The target is an FCD domain-containing protein from Limosilactobacillus.

Target sequence: MTMNEIINFHGGHYRISLLKSIYRVRNQIEADIIRLAAGRHDEEGLRQAKYALARMANAETEKDRSAEYFNFIHALAMASENDVYPLLVNNFKPIYLTLGRWTCENMRSADFQREGQHLLDLVSAGQAEAAVQDNVNLIRKNYQLLSGQDDLELG

Starting binder sequence: MNWDDLSPREKKLLKLSAVLMKAADRVLTGDDDIDDDELEEMFDDADDEVSPDELKKYFERLINA

Co-folded model of the target and the binder:
Amino acid sequence: MTMNEIINFHGGHYRISLLKSIYRVRNQIEADIIRLAAGRHDEEGLRQAKYALARMANAETEKDRSAEYFNFIHALAMASENDVYPLLVNNFKPIYLTLGRWTCENMRSADFQREGQHLLDLVSAGQAEAAVQDNVNLIRKNYQLLSGQDDLELG
Amino acid sequence: MNWDDLSPREKKLLKLSAVLMKAADRVLTGDDDIDDDELEEMFDDADDEVSPDELKKYFERLINA
């Protein structure tokens, strides 16, 4: 799968603005999740996030790595201890799987896992604002990887 | 989890989620004439895209899924 396929998904009138909108909404949801997870210190949710990263590192396909990345985000949402966030993340599952697969097809699996582990380390240390900024940087990087552009504004 | 207990922030995120789903549907399966400006306006004018009643129904579908 290529960047042209990503930009032109579903055969046609795909707009970079839809990709931007997806990442902008994801950023707002994930920033809330990360702040809450870092503040709550829910050990079970953070443990499940760690397990997802380990399974992602051992996954044999981009599809399976993308699924484990979704599980990682969902575990962080559970660690927020606010049921709205897992609800939103579950609703976005097809989007996470699609974008995650494309990311995995264009990034080394070790690099993807290392980035997730760094984010989890910041959350586990209670460094909420550093973790939020780290995730903003990851979203920008993923947008650049998929679009070839550096014009994503995340407020 | 009840609609009346949701914070303004949580309702805002639900609304943005609902607008995103409408936008994706229009781009991917529906209206081939939507341009980038119209798409961005959907998010800028989210209150016009999703009424309070529509948002409550959306929330109820999510919790019952």
């Amino acid at each position: 799968m290529t960047m042209n396929e990503i930009i032109n998904f579903h055969g046609g009138h795909y707009r970079i603005s839809l990709l931007k909108s997806i990442y902008r909404v994801r950023n707002q949801i994930e920033a809330d999740i990360i702040r809450l997870a870092a503040g709550r210190h829910d050990e079970e949710g953070l443990r499940q996030a760690k397990y997802a990263l380990a399974r992602m590192a051992n996954a044999e396909t981009e599809k399976d790595r993308s699924a484990e990345y979704f599980n990682f985000i969902h575990a962080l949402a559970m660690a927020s201890e606010n049921d709205v966030y897992p609800l939103l993340v579950n609703n976005f599952k097809p989007i996470y799987l699609t974008l995650g697969r494309w990311t995995c097809e264009n990034m080394r699996s070790a690099d993807f896992q290392r980035e997730g582990q760094h984010l989890l380390d910041l959350v586990s240390a209670g460094q909420a604002e550093a973790a939020v900024q780290d995730n903003v940087n990851l979203i920008r990087k993923n947008y650049q990887l998929l679009s070839g552009q550096d014009d994503l504004e995340l407020g | 989890m009840n609609w009346d207990d949701l914070s303004p922030r949580e309702k805002k995120l639900l609304k943005l989620s609902a607008v995103l789903m409408k936008a994706a549907d229009r781009v991917l399966t529906g209206d081939d004439d939507i341009d980038d400006d119209e798409l961005e306006e959907m998010f800028d004018d989210a209150d016009d895209e999703v009424s309070p009643d529509e948002l409550k129904k959306y929330f109820e579908r999510l919790i019952n899924a």

All structures and binding outcomes described here are computed predictions, not measurements.

In the L20V+A24I+V27M variant, predicted recognition of the target is about equal to that of the starting binder, which remains the working design. Binder Ile24 reaches target Met3, Ile6, Leu18 and Ile95, and Met27 meets target Ile6, Arg15 and Leu18, where both old residues only grazed Leu18. The shorter Val20 keeps target Val25 and Phe92 but gives up Ser21 and Ile22, and binder Ser17 loses its hydrogen bond to target Asn91. Gains and losses may cancel.

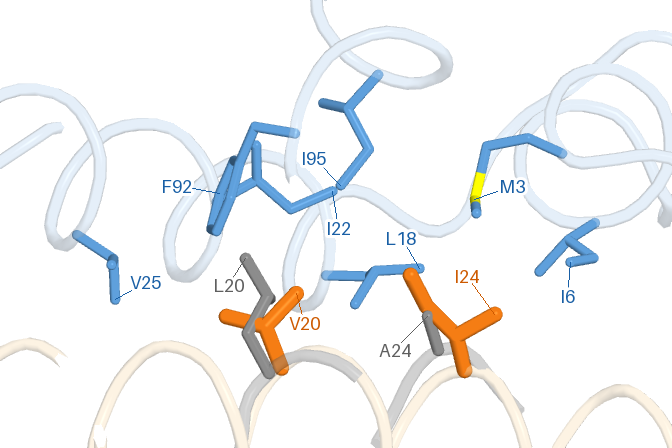
L20V and A24I near target Leu18, Val25, Phe92 and Ile95, with old side chains gray, new ones orange and target residues blue. Only one of the repeated predictions is pictured each time, with dashes for its possible hydrogen bonds; the text follows the consensus of the predictions, so the two can differ.

Were the binder to take on L13E+L14M+L16F, the expected result would be a large loss of binding. The variant cannot be placed reliably on the target. The original leucines cover target Val25, Gln28, Tyr85 and Leu88, and burying a charge at binder position 13 is a plausible, though unisolated, cause.

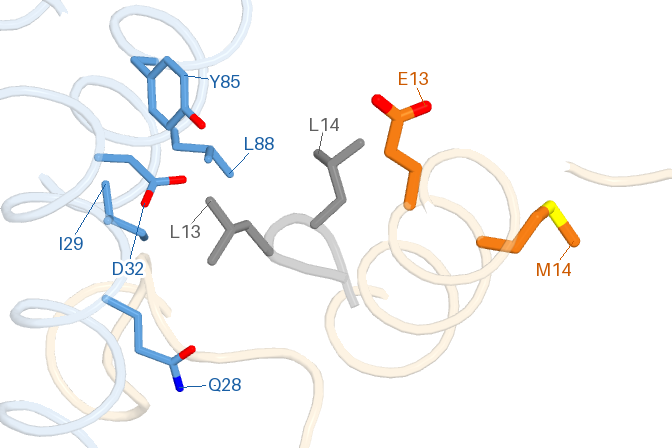
L13E and L14M, laid onto the earlier pose, near target Gln28, Tyr85 and Leu88.

A24V+L39V seems to leave predicted affinity intact, and the working design stays. Binder Val24, like alanine, only brushes target Leu18. Val39 retains target Ser17 but no longer reaches Leu18, while binder Asp36 trades its salt bridge with target Arg15 for a hydrogen bond to the backbone of target Ser17.

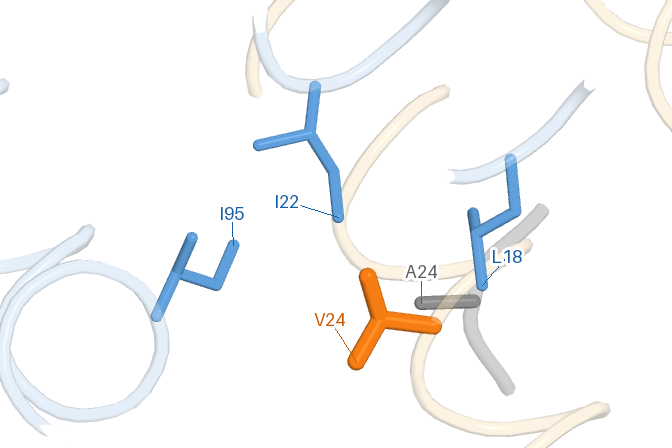
A24V beside target Leu18, Ile22 and Ile95.

The next round introduces L20F+E40N+F43V, and predicted binding deteriorates sharply, with no dependable pose. Binder Leu20 had nestled among target Ser21, Ile22, Val25 and Phe92, and Phe43 had covered target Ser21 and Val25, whereas Glu40 had no consistent partner. Crowding at position 20 or lost coverage at 43 could be responsible.

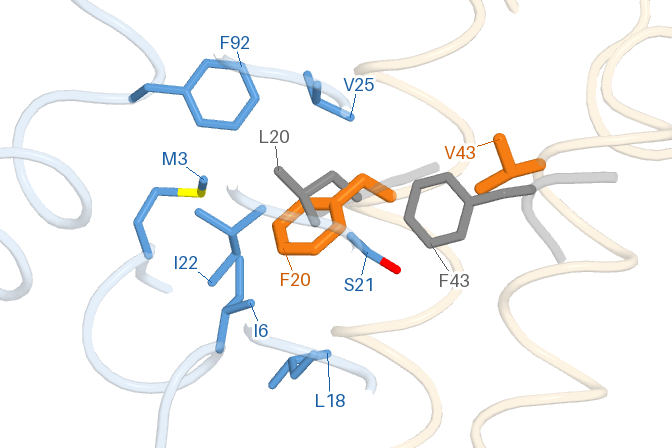
L20F and F43V near target Ser21, Ile22, Val25 and Phe92.

After L28V+E40A+F43A, modelled binding of the target is much weaker. Binder Val28 meets target Met1 and Ile6 in place of Phe9, and Ala40 only skims target Ser17. Ala43 hardly reaches target Ser21 and leaves Val25 altogether. Removing the aromatic ring at 43, as in the previous round, is a likely contributor.

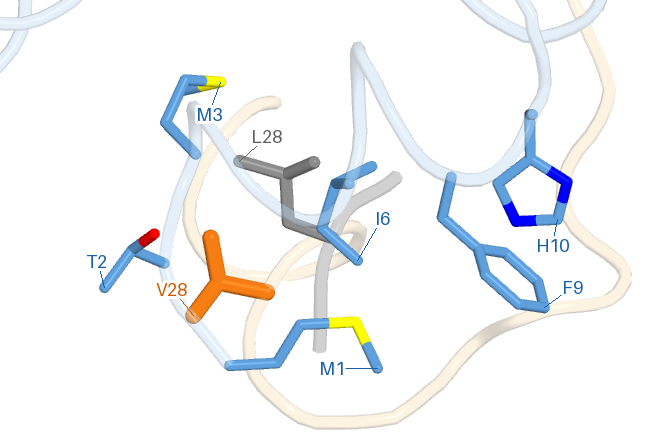
L28V near target Met1, Ile6 and Phe9.

For L16F+L39R+F59I, the prediction is a large loss, and the binder's placement is uncertain. The replaced residues rested against target Val25, the Ser17–Leu18 pair and Leu87, respectively. Binder Arg39 would bring positive charge near target Arg15, but L16F also features in an earlier poorly placed variant, so the cause is unresolved.

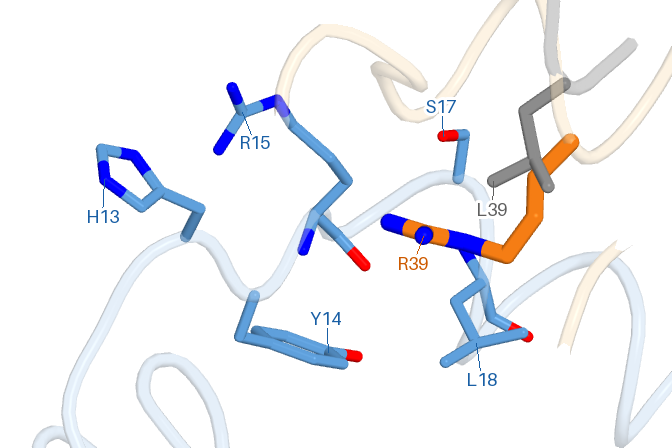
L39R, laid onto the earlier pose, near target Arg15, Ser17 and Leu18.

In the A24I+Y58F variant, predicted recognition improves, and this becomes the working design. Binder Ile24 spans target Leu18 and Ile95, a nonpolar patch that alanine and valine seem too short to fill. Phe58 lies against target Asn91 without tyrosine's hydrogen bond, and binder Ser17 also stops bonding to it, suggesting these polar links are dispensable. Because A24I appeared in the neutral first round, it cannot be given sole credit.

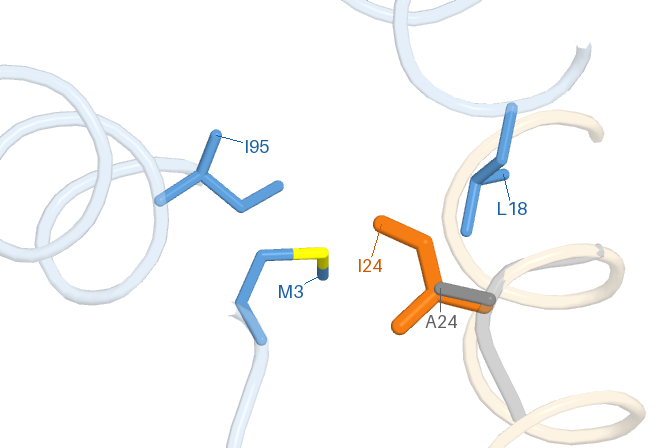
A24I with target Met3, Leu18 and Ile95.

Adding D36M+F59Q would be expected to weaken binding greatly. Binder Met36 still touches target Ser17 but cannot reproduce aspartate's hydrogen bond. Gln59 loses phenylalanine's light contact with target Leu87, and a polar residue here might also loosen the binder's own core.

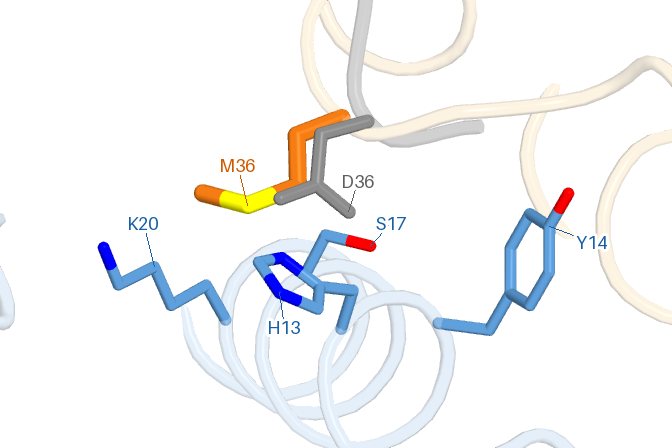
D36M near target His13, Tyr14, Ser17 and Lys20.

D32I+L62W seems to diminish predicted affinity. Binder Ile32 gives up aspartate's marginal contacts with target His10 and Tyr14. Trp62 adds target Leu87 to its contact with Asn91, and binder Phe59 and Ile63 also settle against Leu87, but Phe58 leaves Asn91. The bulky indole may displace its neighbour, although the contacts do not clearly explain the loss.

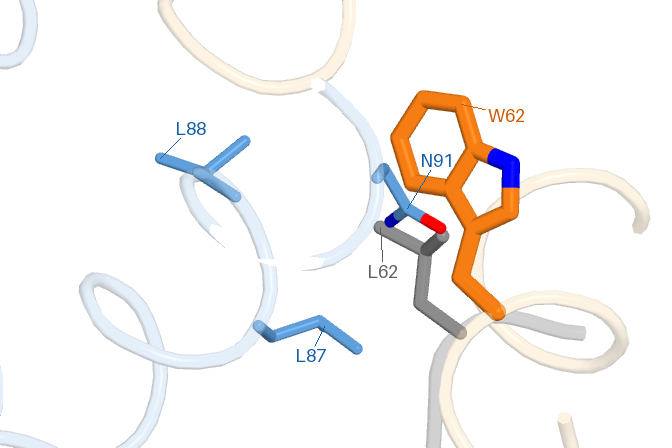
L62W with target Leu87, Leu88 and Asn91.

With E10H+I34L, predicted binding persists essentially unchanged, and neither substitution is kept. Binder His10 retains target Val84, gains contact with Tyr85 and hydrogen-bonds to it instead of Asn82. The backbone hydrogen bond at binder position 34 shifts from target Tyr14 to Arg15, and the nonpolar contact with Tyr14 goes. Both look like roughly even exchanges.

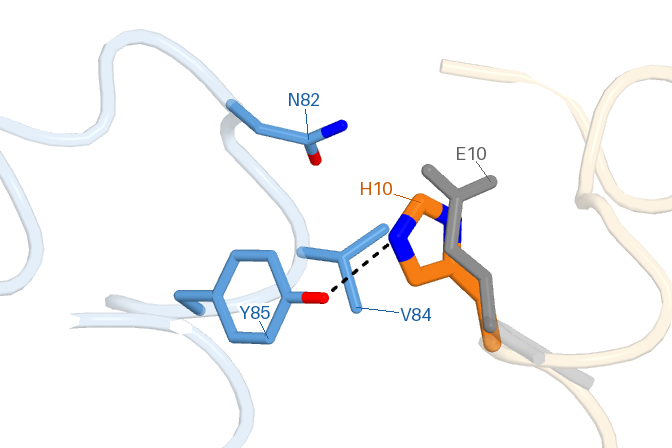
E10H with target Asn82, Val84 and Tyr85.

After L20V+L28E+F43Y, modelled binding improves, and this variant becomes the working design. Binder Val20 keeps leucine's partners, target Ser21, Ile22, Val25 and Phe92, while position 28 moves from target Met1 to Ile6. Tyr43 preserves the ring contact with target Ser21 and Val25 and extends it to Arg24. Binder Glu40 and Asp44 now form salt bridges with target Lys20 and Arg24, respectively. A closer fit of the acidic second helix against these basic residues may explain the gain, though no substitution is isolated.

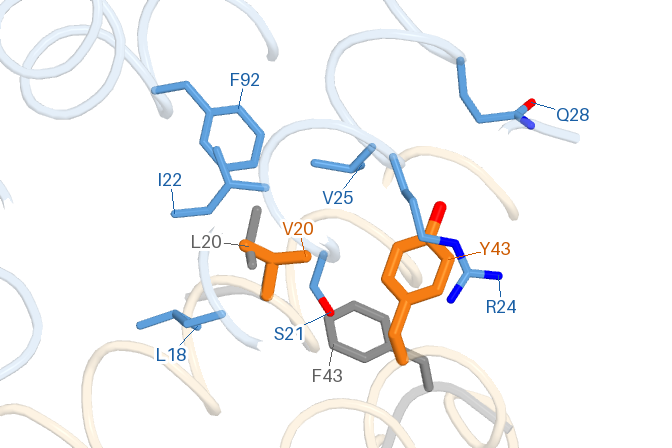
L20V and F43Y with target Ser21, Ile22, Arg24, Val25 and Phe92.

The prediction for E10H+A23I is no appreciable change, so the working design stands. Binder His10 again swaps target Asn82 for Tyr85, and Ile23 firms up alanine's slight contact with target Leu18. Binder Met21 and Phe58, however, both withdraw from target Asn91, perhaps offsetting the gain.

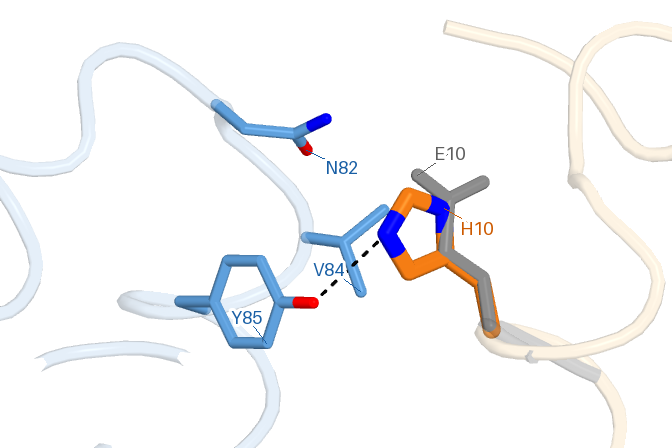
E10H beside target Asn82, Val84 and Tyr85.

In the A23R+E28D variant, predicted recognition is poorer than in the working design. Binder Arg23 hydrogen-bonds to target Ser21, but Tyr43 loses both that residue and Arg24, as though the long arginine intrudes. Asp28 shifts from target Ile6 to Met1 and sits near target Glu5, where like charges would repel. Binder Asp36 also loses its hydrogen bond to target Ser17.

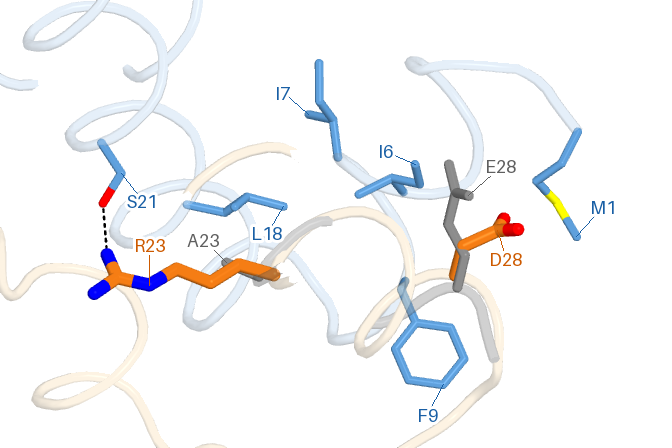
E28D and A23R near target Met1, Ile6, Leu18 and Ser21.

Were the binder to adopt L6K+L62Y, a large loss of binding would be expected. Binder Lys6 gains a salt bridge with target Asp83 and fuller contact with Val84, but Tyr62 only grazes target Asn91. Binder Met21 leaves Asn91, Val27 leaves target Leu18, and Glu40 loses its salt bridge to target Lys20. The new ion pair apparently cannot compensate, and an aromatic residue at 62 again accompanies a decline.

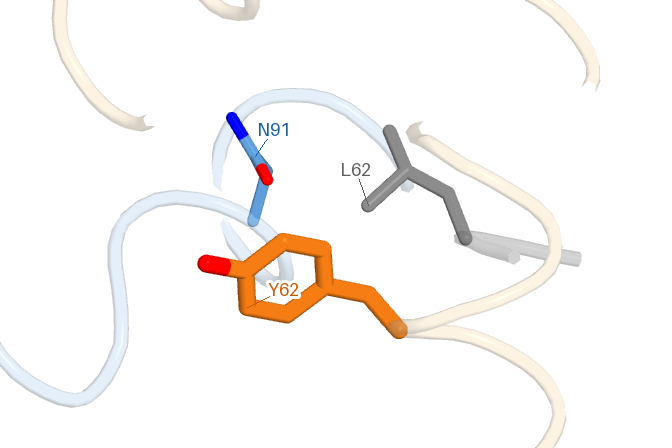
L62Y beside target Asn91, with the old binder laid onto the new pose.

E10H+A23I+E40D seems to leave predicted affinity intact and is not carried forward. Binder His10 and Ile23 engage target Tyr85 and Leu18 as before. The shorter Asp40 gives up the salt bridge with target Lys20 and hydrogen-bonds to target Ser17. Since E10H+A23I alone is also neutral, this exchange appears to cost little.

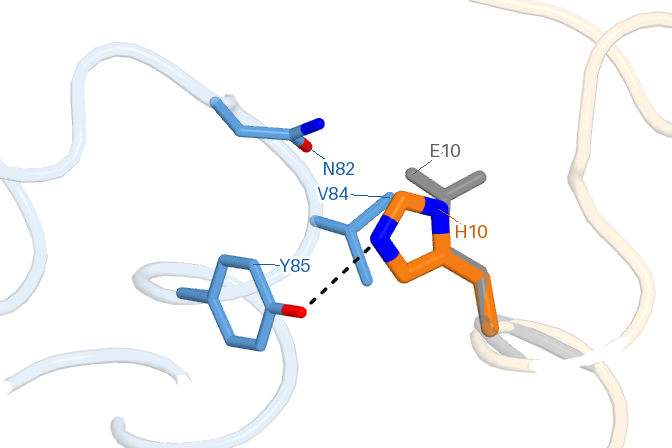
E10H near target Asn82, Val84 and Tyr85.

With L13F+Y43L, predicted binding deteriorates markedly. Binder Phe13 keeps target Gln28 and Tyr85 but leaves Leu88 for Ile29 and Asp32. Alongside, binder Arg9 loses a hydrogen bond to target Gln28 and approaches the like-charged target Arg35. Leu43 no longer reaches target Arg24, and binder Val20 loses target Ser21 and Ile22. Extra bulk at 13, the missing ring at 43, or both may unseat the first helix.

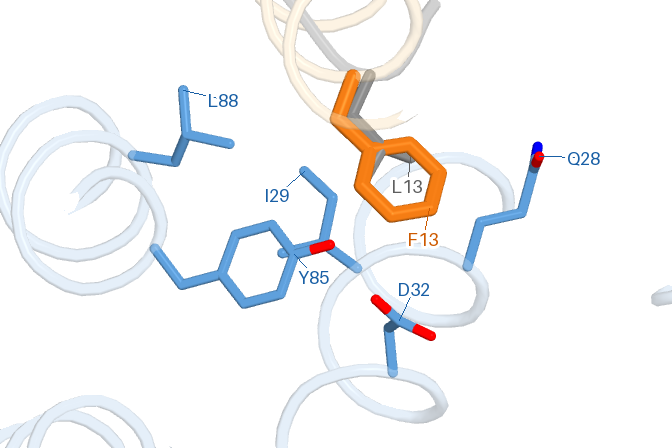
L13F among target Gln28, Ile29, Asp32, Tyr85 and Leu88.

After S17M+A23V+Y43E, modelled binding is far weaker. Binder Met17 adds target Leu88 and Asn91 to serine's contact with Phe92, while Val23 stays marginal to target Leu18. Glu43 hydrogen-bonds to target Ser21 and forms a salt bridge with Arg24, but uncovers Val25. Binder Val20, Met21 and Val27 lose target Ile22, Asn91 and Leu18, respectively. Methionine may wedge the surfaces apart, and polar bonds may be a poor replacement for the ring.

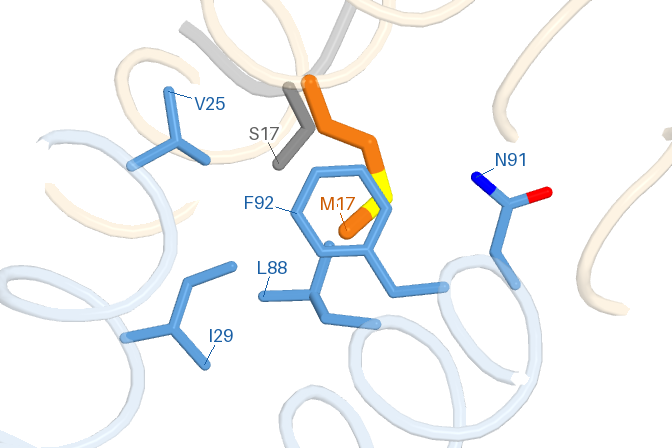
S17M near target Leu88, Asn91 and Phe92.

For L39I+E40D, the prediction is no real change, and the working design is retained. Binder Ile39 rests against target Ser17 and Leu18, where leucine only skirted Arg15, Ser17 and Ser21. Asp40 again exchanges target Lys20 for Ser17. This edge of the interface seems to tolerate conservative substitutions.

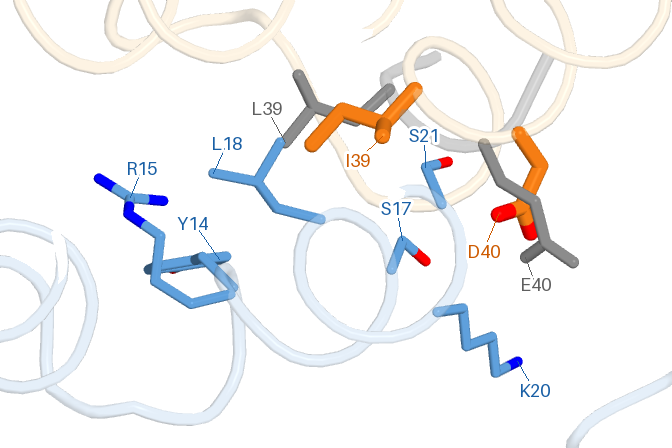
L39I and E40D near target Ser17, Leu18 and Lys20.

The best design overall carries L20V+A24I+L28E+F43Y+Y58F. It is predicted to bind better than the starting binder, with a confidently modelled interface.

Final binder sequence: MNWDDLSPREKKLLKLSAVVMKAIDRVETGDDDIDDDELEEMYDDADDEVSPDELKKFFERLINA

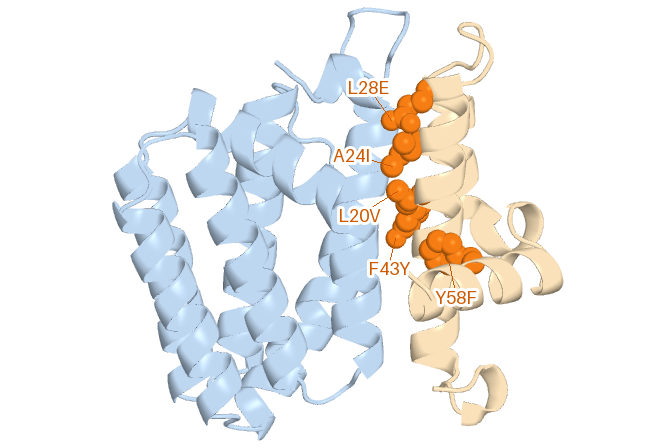
The final complex, with the target pale blue, the binder pale orange and side chains that differ from the start as orange spheres.

The predictions favor a binder whose first helix lays aliphatic side chains along the target's nonpolar surface: Leu13 and Leu14 at target Leu88, valine or leucine at 20 against target Ile22, Val25 and Phe92, Met21 at target Phe92, and Ile24 between target Leu18 and Ile95. They favor an aromatic residue at binder position 43, over target Ser21, Arg24 and Val25, since every variant lacking one fares far worse. Binder Phe58 and Leu62 provide nonpolar cover for target Asn91.

At the rim, the favored design pairs binder Arg9 with target Gln28 and Asp32, and binder Asp36, Glu40 and Asp44 with target Arg15, Lys20 and Arg24, respectively. Histidine at binder position 10, isoleucine at 23 or 39, and aspartate at 40 appear tolerated without benefit.

The predictions disfavor variants with aromatic bulk at binder positions 13, 16, 20 or 62, charge at 13, arginine at 23 or 39, or loss of Asp36 or Phe59. Each of these is tested only alongside other substitutions, so its individual effect remains an inference.